Mutating a nanobody against a BFN domain-containing protein

The target was a BFN domain-containing protein from Bacillota: MLRFNVKAITMDVEGNFSVLLTDENEKKVLPIVIGPLEAQNIAIPLQGIKPPRPLTPDLLKSAIEELGGKPEKVVITDLKDDTYYAEVHIKQGDKLIKLDSRPSDAIALAVRTDMPIYLNVRLAEFTYDMADLKFEDKNE

The starting nanobody, numbered sequentially along its chain, was: QVQLQESGGGLVQAGGSLRLSCAASGNTDGISYMGWYRQAPGKEREFVAGILLRETFYADSVKGRFTISRDNAKNTVYLQMNSLKPEDTAVYYCAAFDYRDLAYYWGQGTQVTVSS

In silico complex, binder last:
């Protein structure tokens, strides 16, 4: 398991959003293409915005916690037919619950719960060097 | 339903400046993203600059020369274009994403021509 962090939301030249996950040294990056709604759900907590009403990821967090679950970690588990798969691991008493999830939804939950995000080591070959990315956030 | 009205395009000499505006009207409560795209003759449309919530994004080719800003009270986004180059010549389109509709809305485009 390789530890990764959410670095940023970016846009490509075609206008598609991606979430960038980086390793702890910020030398390797995994870009995951996501939709604009998914980008919004990740960007809100990253930008420190508190909506007046809970969004779906906020509701999901509350449901897990109110039912006695403790969010433990996110694992990006597989790449099949250009689609990334993820699991959300939740501890409930002595049980470990593993929920199948889109990476975008798992990441939106992770940034709200401070869960660590891991990449299965077999997916390391799909990472890029940070210097190879063409998209930048505003530095100012 | 959202309607976008672009303005501010025109002819300008290289090194000059131009300011584009895009006013959103209709049911604008769900707009979380607004951005500028451009298409030159014979090329595919490309991203120029955008705002998602509070965060701004720029294509590498315009970083440092263009600035996107937003007037929330007017539901208007601006693109300040400085140090214009002939390669900036294109039709510039405004786009908005409405998270309640799960839909993109597009303006009709405004021509920017930069002469050498």
């Amino acid at each position: 398991m390789l530890r990764f962090n959410v670095k940023a939301i970016t846009m490509d030249v075609e206008g598609n959003f991606s979430v960038l996950l980086t390793d702890e040294n910020e030398k390797k990056v995994l870009p995951i293409v996501i939709g604009p709604l998914e980008a919004q759900n990740i960007a809100i907590p990253l930008q420190g915005i508190k909506p007046p009403r809970p969004l779906t990821p906020d509701l999901l967090k509350s449901a897990i916690e109110e039912l006695g679950g403790k969010p433990e970690k996110v694992v990006i588990t597989d790449l099949k037919d250009d689609t990334y798969y993820a699991e959300v691991h939740i501890k409930q008493g002595d049980k470990l619950i593993k929920l199948d999830s889109r990476p975008s939804d798992a990441i939106a939950l992770a940034v709200r719960t401070d869960m660590p995000i891991y990449l299965n080591v077999r997916l390391a070959e799909f990472t890029y060097d940070m210097a190879d990315l063409k998209f930048e956030d505003k530095n100012e | 339903q959202v309607q976008l009205q672009e303005s501010g395009g025109g002819l300008v000499q290289a090194g000059g400046s131009l300011r584009l505006s895009c006013a959103a009207s209709g049911n604008t409560d769900g707009i979380s993203y607004m951005g500028w795209y451009r298409q030159a003759p014979g090329k595919e449309r490309e991203f120029v600059a955008g705002i998602l919530l509070r965060e701004t994004f720029y294509a590498d080719s315009v970083k440092g020369r263009f600035t996107i800003s937003r007037d929330n009270a007017k539901n208007t986004v601006y693109l300040q274009m400085n140090s214009l180059k002939p390669e900036d010549t294109a039709v510039y389109y405004c786009a908005a994403f409405d998270y309640r509709d799960l839909a993109y809305y597009w303006g009709q485009g405004t021509q920017v021509t930069v002469s050498s």

Every structure and binding outcome described here came from computation rather than experiment.

Round 1 tested L52→I in the binder's CDR2. The leucine lay against target F17, A39 and A43, and its backbone formed a hydrogen bond with target Q47. The mutation was predicted to be strongly unfavorable for binding. The variant could not be placed on the target with confidence, so its contacts were unknown. Isoleucine is as large as leucine but branches closer to the backbone, which suggested that shape mattered here as well as hydrophobicity. The starting nanobody remained the working design.

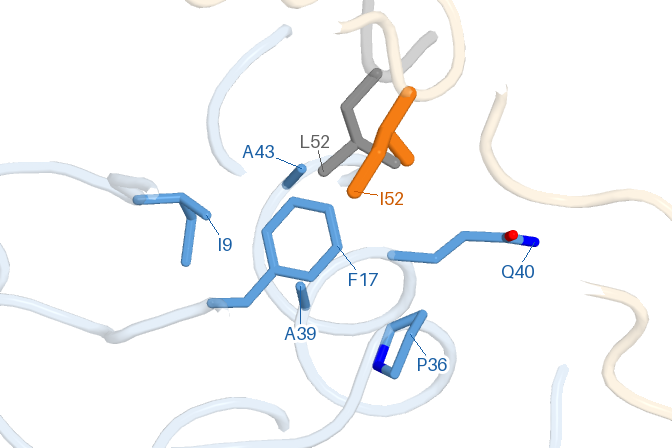
L52→I near target F17, A39 and A43, with the old side chain in gray, the new one in orange and target residues in blue. In every panel, a dashed line is a polar contact in that particular model; a bond that most other predictions lack is treated as absent in the text.

Round 2 made F57→Y, adding a hydroxyl to a CDR2 ring that rested on the target strand at I9, T10 and M11. Once it was introduced, the binder was predicted to be neither tighter nor weaker. Tyrosine covered the same residues, which probably explained the tie, although binder F47 lost its packing against target V13, and binder E55 now touched target Q47 without a hydrogen bond. The mutation was not kept.

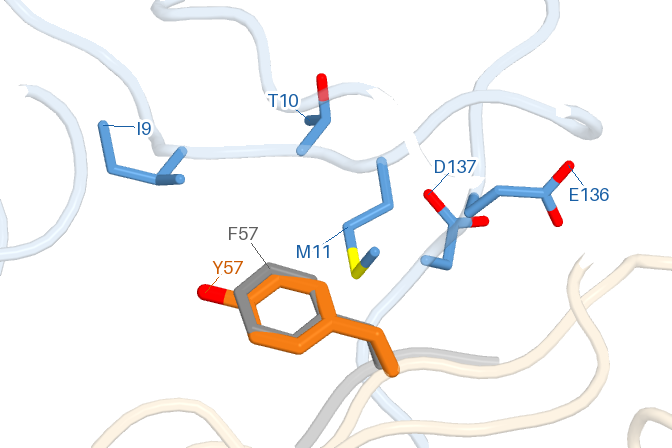
F57→Y beside target I9, T10 and M11.

Round 3 combined E55→Q + F97→W. In CDR2, E55 had formed a hydrogen bond with target Q47, and in CDR3, F97 had leaned on target P36 and L37. According to the prediction, the variant bound far better, and it became the working design.

Binder Q55 now formed a hydrogen bond with the backbone of target I9, while W97 sat against target P36. Binder R54 also gained a hydrogen bond to the backbone of target Q47, and binder F57 reached target F17. Unlike glutamate, glutamine can donate a hydrogen bond to a backbone carbonyl, and tryptophan offers proline a broader ring than phenylalanine does. Either could have helped, but neither was tested alone.

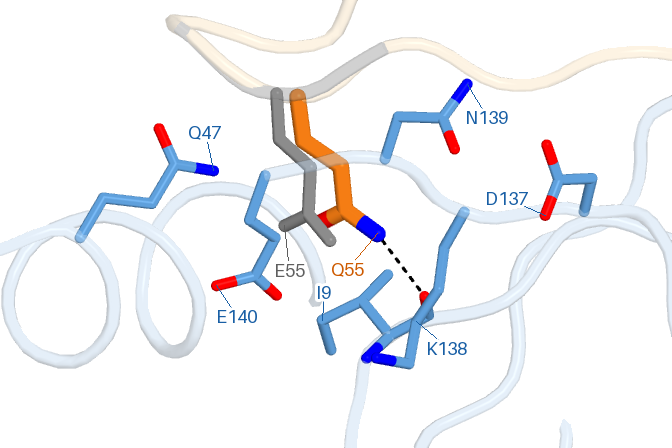
E55→Q with target I9, Q47 and the stretch from D137 to E140.

Round 4 tried L102→P in CDR3, where the leucine only grazed target L37. With proline in place, the binder was predicted to fall far short of the working design. P102 made no lasting contact, and binder K63 in the framework came away from target D137. These small changes hardly explained the result. Proline restricts the backbone and lacks an amide hydrogen, so it may have distorted the loop.

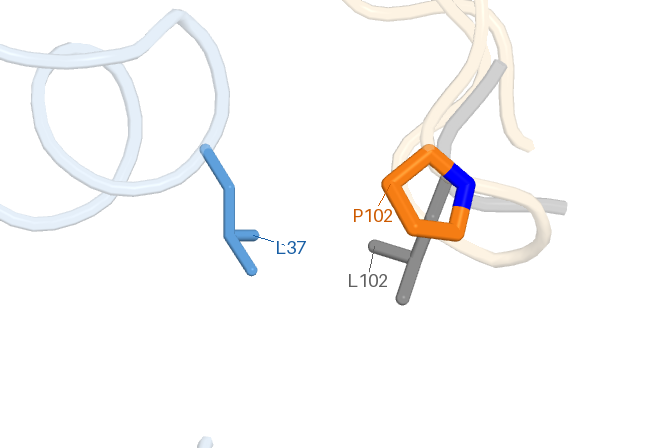
L102→P next to target L37.

Round 5 introduced R54→I in CDR2. The arginine lay against target I49 and was hydrogen-bonded to target Q47, partly through its own backbone. Relative to the working design, the mutation left the predicted association about the same, and it was not adopted. Isoleucine kept the bond made by its backbone and rested on Q47 instead of I49, while binder Q55 gained a hydrogen bond to Q47, perhaps offsetting the losses. Binder K63 again left target D137, so that contact appeared dispensable.

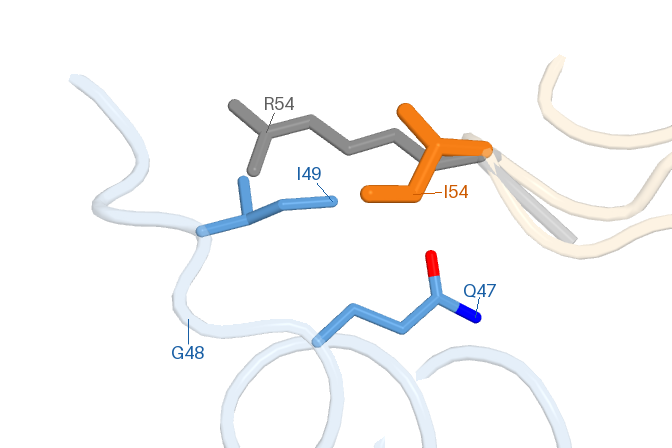
R54→I beside target Q47, G48 and I49.

Round 6 paired S32→G + L52→I. In CDR1, S32 touched target Q40 and formed a hydrogen bond with it, while binder L52 now sat among target F17, A39 and Q40. The computed effect on binding was strongly unfavorable. No reliable model of the complex emerged. Given round 1, the isoleucine may have been enough to cause this, so the cost of removing the serine hydroxyl could not be judged.

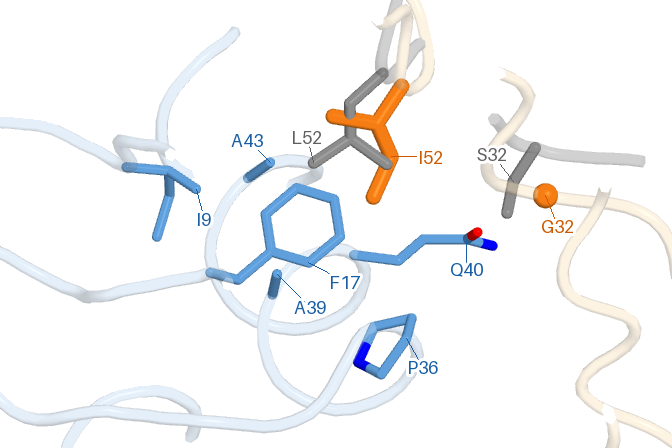
S32→G + L52→I with target F17, A39, Q40 and A43.

Round 7 made S32→K alone, replacing the small hydrogen-bonding partner of target Q40 with a long, charged side chain. Once lysine was introduced, the nanobody became a much weaker binder in the prediction. K32 still touched Q40, but the hydrogen bond was gone. Serine probably held its hydroxyl at a suitable distance, whereas lysine carried its amine too far out.

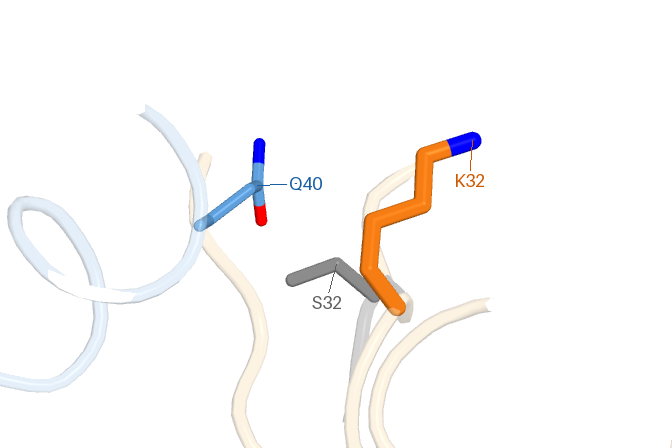
S32→K next to target Q40.

Round 8 tested L52→Y at the binder position that met target F17, A39 and Q40. The prediction had this variant binding far worse than the working design. Its placement on the target was uncertain. The large ring may not have fitted against the target helix, which, together with the isoleucine result, pointed to a space closely matched to leucine.

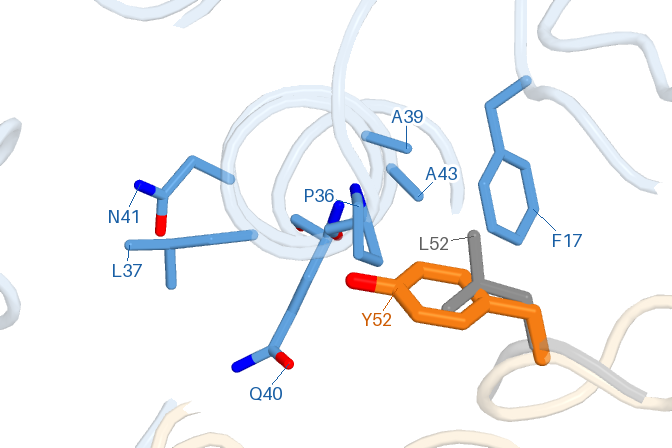
L52→Y laid onto the earlier design's pose, near target F17, A39 and Q40.

Round 9 combined L52→R + Q55→S, changing both the leucine against target F17, A39 and Q40 and the glutamine bonded to the backbone of target I9. With both in place, the binder was expected to underperform the working design by a wide margin. There was no trustworthy structure to inspect. Arginine would bring a charge into a largely nonpolar site, and serine might be too short to reach the strand, but their effects could not be separated.

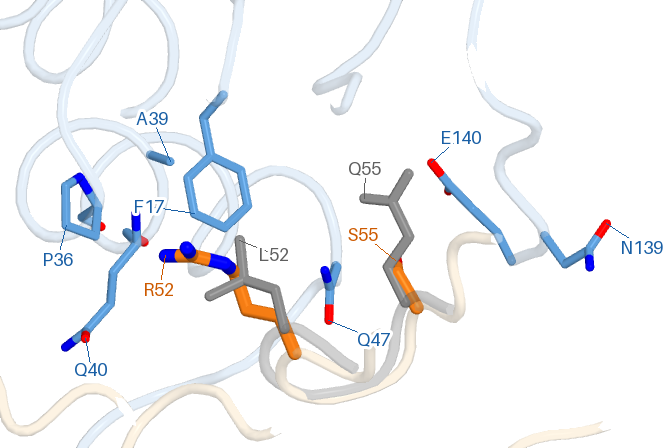
L52→R + Q55→S laid onto the earlier design's pose, with target F17, A39, Q40 and Q47.

Round 10 tried Y104→I in CDR3, where the tyrosine lay against target P36. Relative to the working design, this greatly weakened the modelled association. Isoleucine found no stable contact, and binder F47 lost its backbone hydrogen bond to target V13. Aromatic faces pair well with proline rings, and losing that pairing may have shifted the nanobody enough to disturb its framework contact.

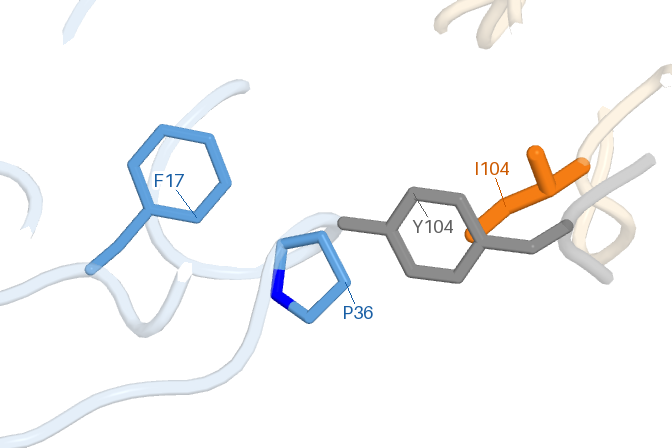
Y104→I with target F17 and P36.

Round 11 made Y58→S, removing a CDR2 ring that only brushed target E136 and D137. The mutation had essentially no predicted effect on binding. Serine made no persistent contact, suggesting that this peripheral tyrosine had contributed little, unlike binder Y104. The working design kept Y58.

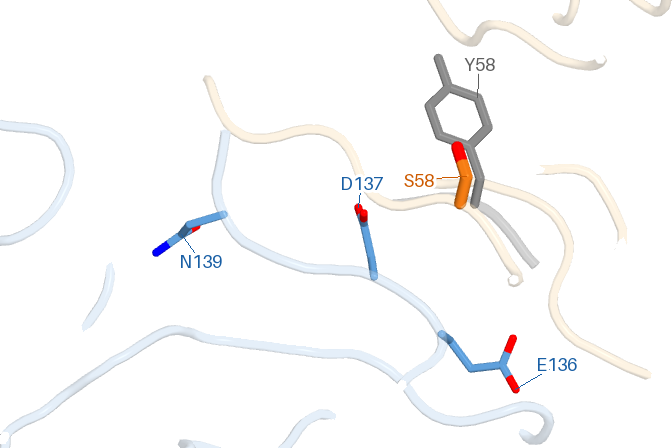
Y58→S near target E136, D137 and N139.

Round 12 introduced F57→L in CDR2, where the phenylalanine covered target I9, T10, M11 and F17. Once leucine was introduced, the nanobody became a tighter binder by prediction, and the mutation joined Q55 and W97 in the working design. L57 made only light contact with target I9, T10 and F17, and binder F47 no longer touched target G15, so the contacts did not explain the gain. Since tyrosine had merely tied with phenylalanine, a smaller side chain may have let the neighboring residues settle more comfortably.

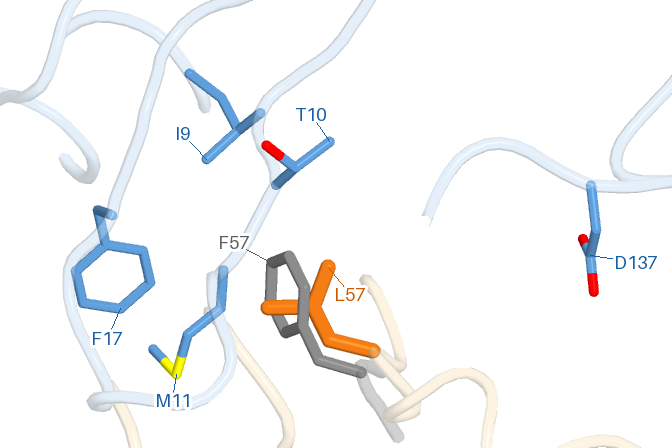
F57→L beside target I9, T10, M11 and F17.

Round 13 paired L52→I + L53→F in CDR2. In the updated working design, L52 touched target I9, A39 and A43, with a backbone hydrogen bond to target Q47, and L53 nestled against target A43, I44 and I49. According to the prediction, the variant bound far worse than the working design. It could not be positioned reliably, as with the earlier variants carrying I52. The result therefore said little about phenylalanine at position 53.

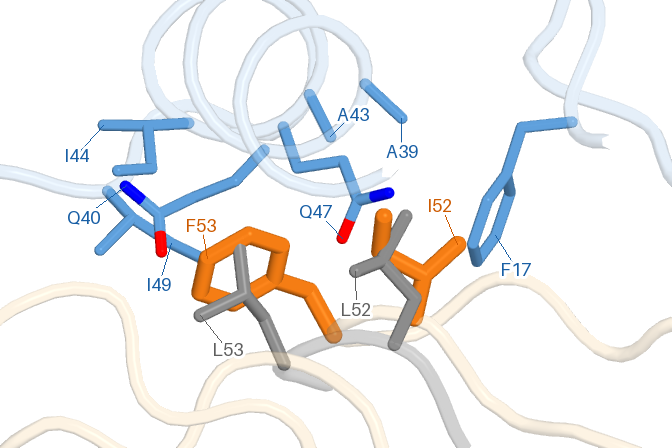
L52→I + L53→F with target A39, A43, I44 and I49.

Round 14 tested R54→I + D101→E. Binder R54 rested on target I49 and bonded to target Q47 through its backbone, while D101 in CDR3 had no regular contact with the target. With the pair in place, the binder's computed performance fell far below that of the working design. I54 behaved as in round 5, and E101 stayed clear of the target, so the contacts offered no explanation. The earlier tolerance of R54→I cast suspicion on D101→E, perhaps through the shape of CDR3, but the working design had since gained L57, and a combined effect was also possible.

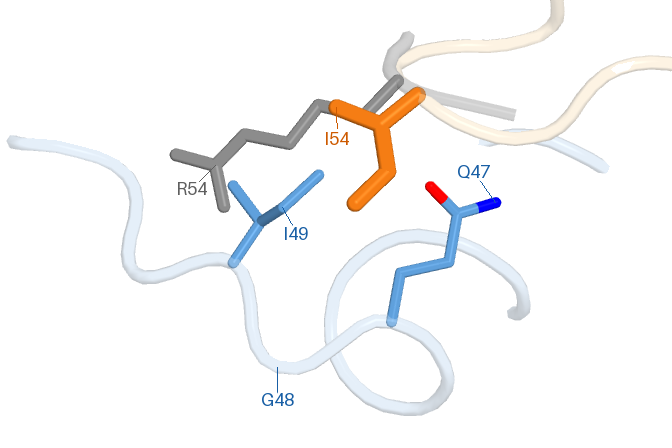
R54→I with target Q47, G48 and I49.

Round 15 combined Y33→V + W97→V. In CDR1, Y33 covered target M11 and F17, and in CDR3, W97 covered target P36 and L37. Relative to the working design, the pair sharply weakened the predicted association. The model gave no dependable arrangement of the complex. Valine is hydrophobic but probably too short to replace these rings, although either mutation could have dominated.

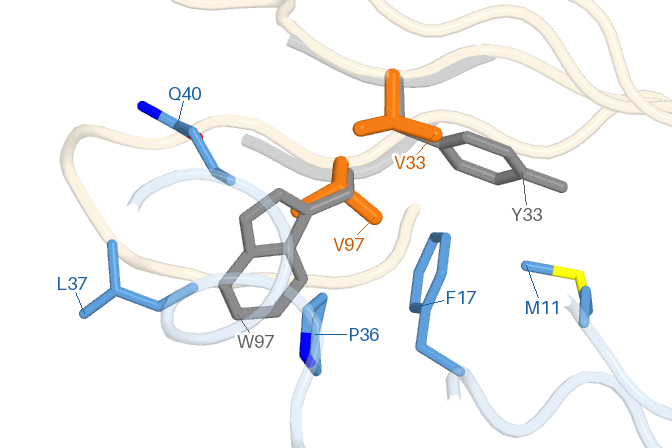
Y33→V + W97→V laid onto the earlier design's pose, with target M11, F17, P36 and L37.

Round 16 made Y33→E alone, exchanging the ring on target M11 and F17 for a carboxylate. The prediction was strongly unfavorable, and the binding geometry was again unresolved. Glutamate would remove a broad packing surface and put a charge against nonpolar side chains, a likely reason for the loss.

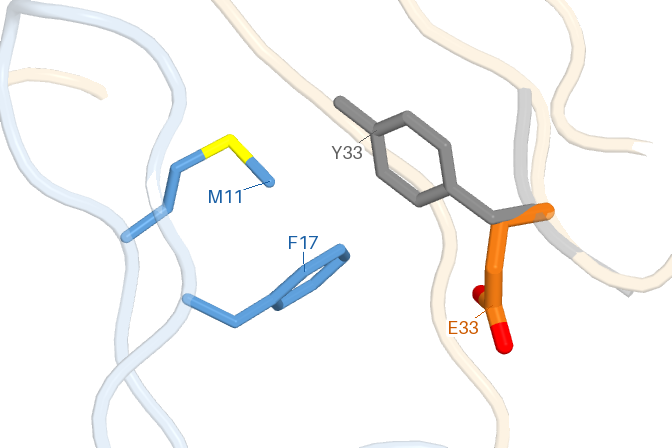
Y33→E laid onto the earlier design's pose, beside target M11 and F17.

The best design overall came from round 12 and carried E55→Q + F57→L + F97→W. Its interface was modelled with confidence, and it was predicted to bind far better than the starting nanobody.

Its sequence was: QVQLQESGGGLVQAGGSLRLSCAASGNTDGISYMGWYRQAPGKEREFVAGILLRQTLYADSVKGRFTISRDNAKNTVYLQMNSLKPEDTAVYYCAAWDYRDLAYYWGQGTQVTVSS

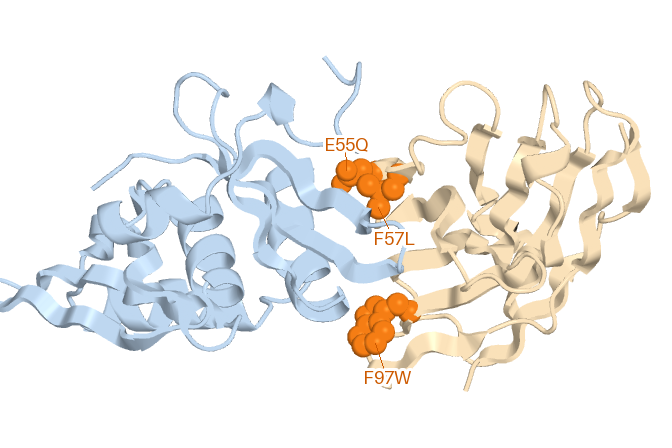
The whole final complex, with the target in pale blue, the binder in pale orange and the side chains changed by E55→Q + F57→L + F97→W as orange spheres.

Against this target, the predictions favored closely fitted nonpolar side chains supported by well-placed hydrogen bonds. Binder L52 and L53 lay along the target helix around A43, and no tested replacement for L52 was tolerated. Aromatic rings were favored at binder position 33, over target M11 and F17, and at 97 and 104, around target P36. Binder F47 on target M11 and V13, and binder Y99 on target Q40, also formed part of the interface but were never varied. The favored polar contacts came from a small serine at 32 to target Q40, from the CDR2 backbone to target Q47, and from glutamine at 55 to the backbone of target I9, though Q55 showed a benefit only together with W97.

Leucine was preferred to an aromatic ring at binder position 57, while 54 and 58 each tolerated a substitution without gain. The predictions argued against early branching, extra bulk and probably charge at 52, lysine at 32, proline at 102, and removing the rings at 33 or 104.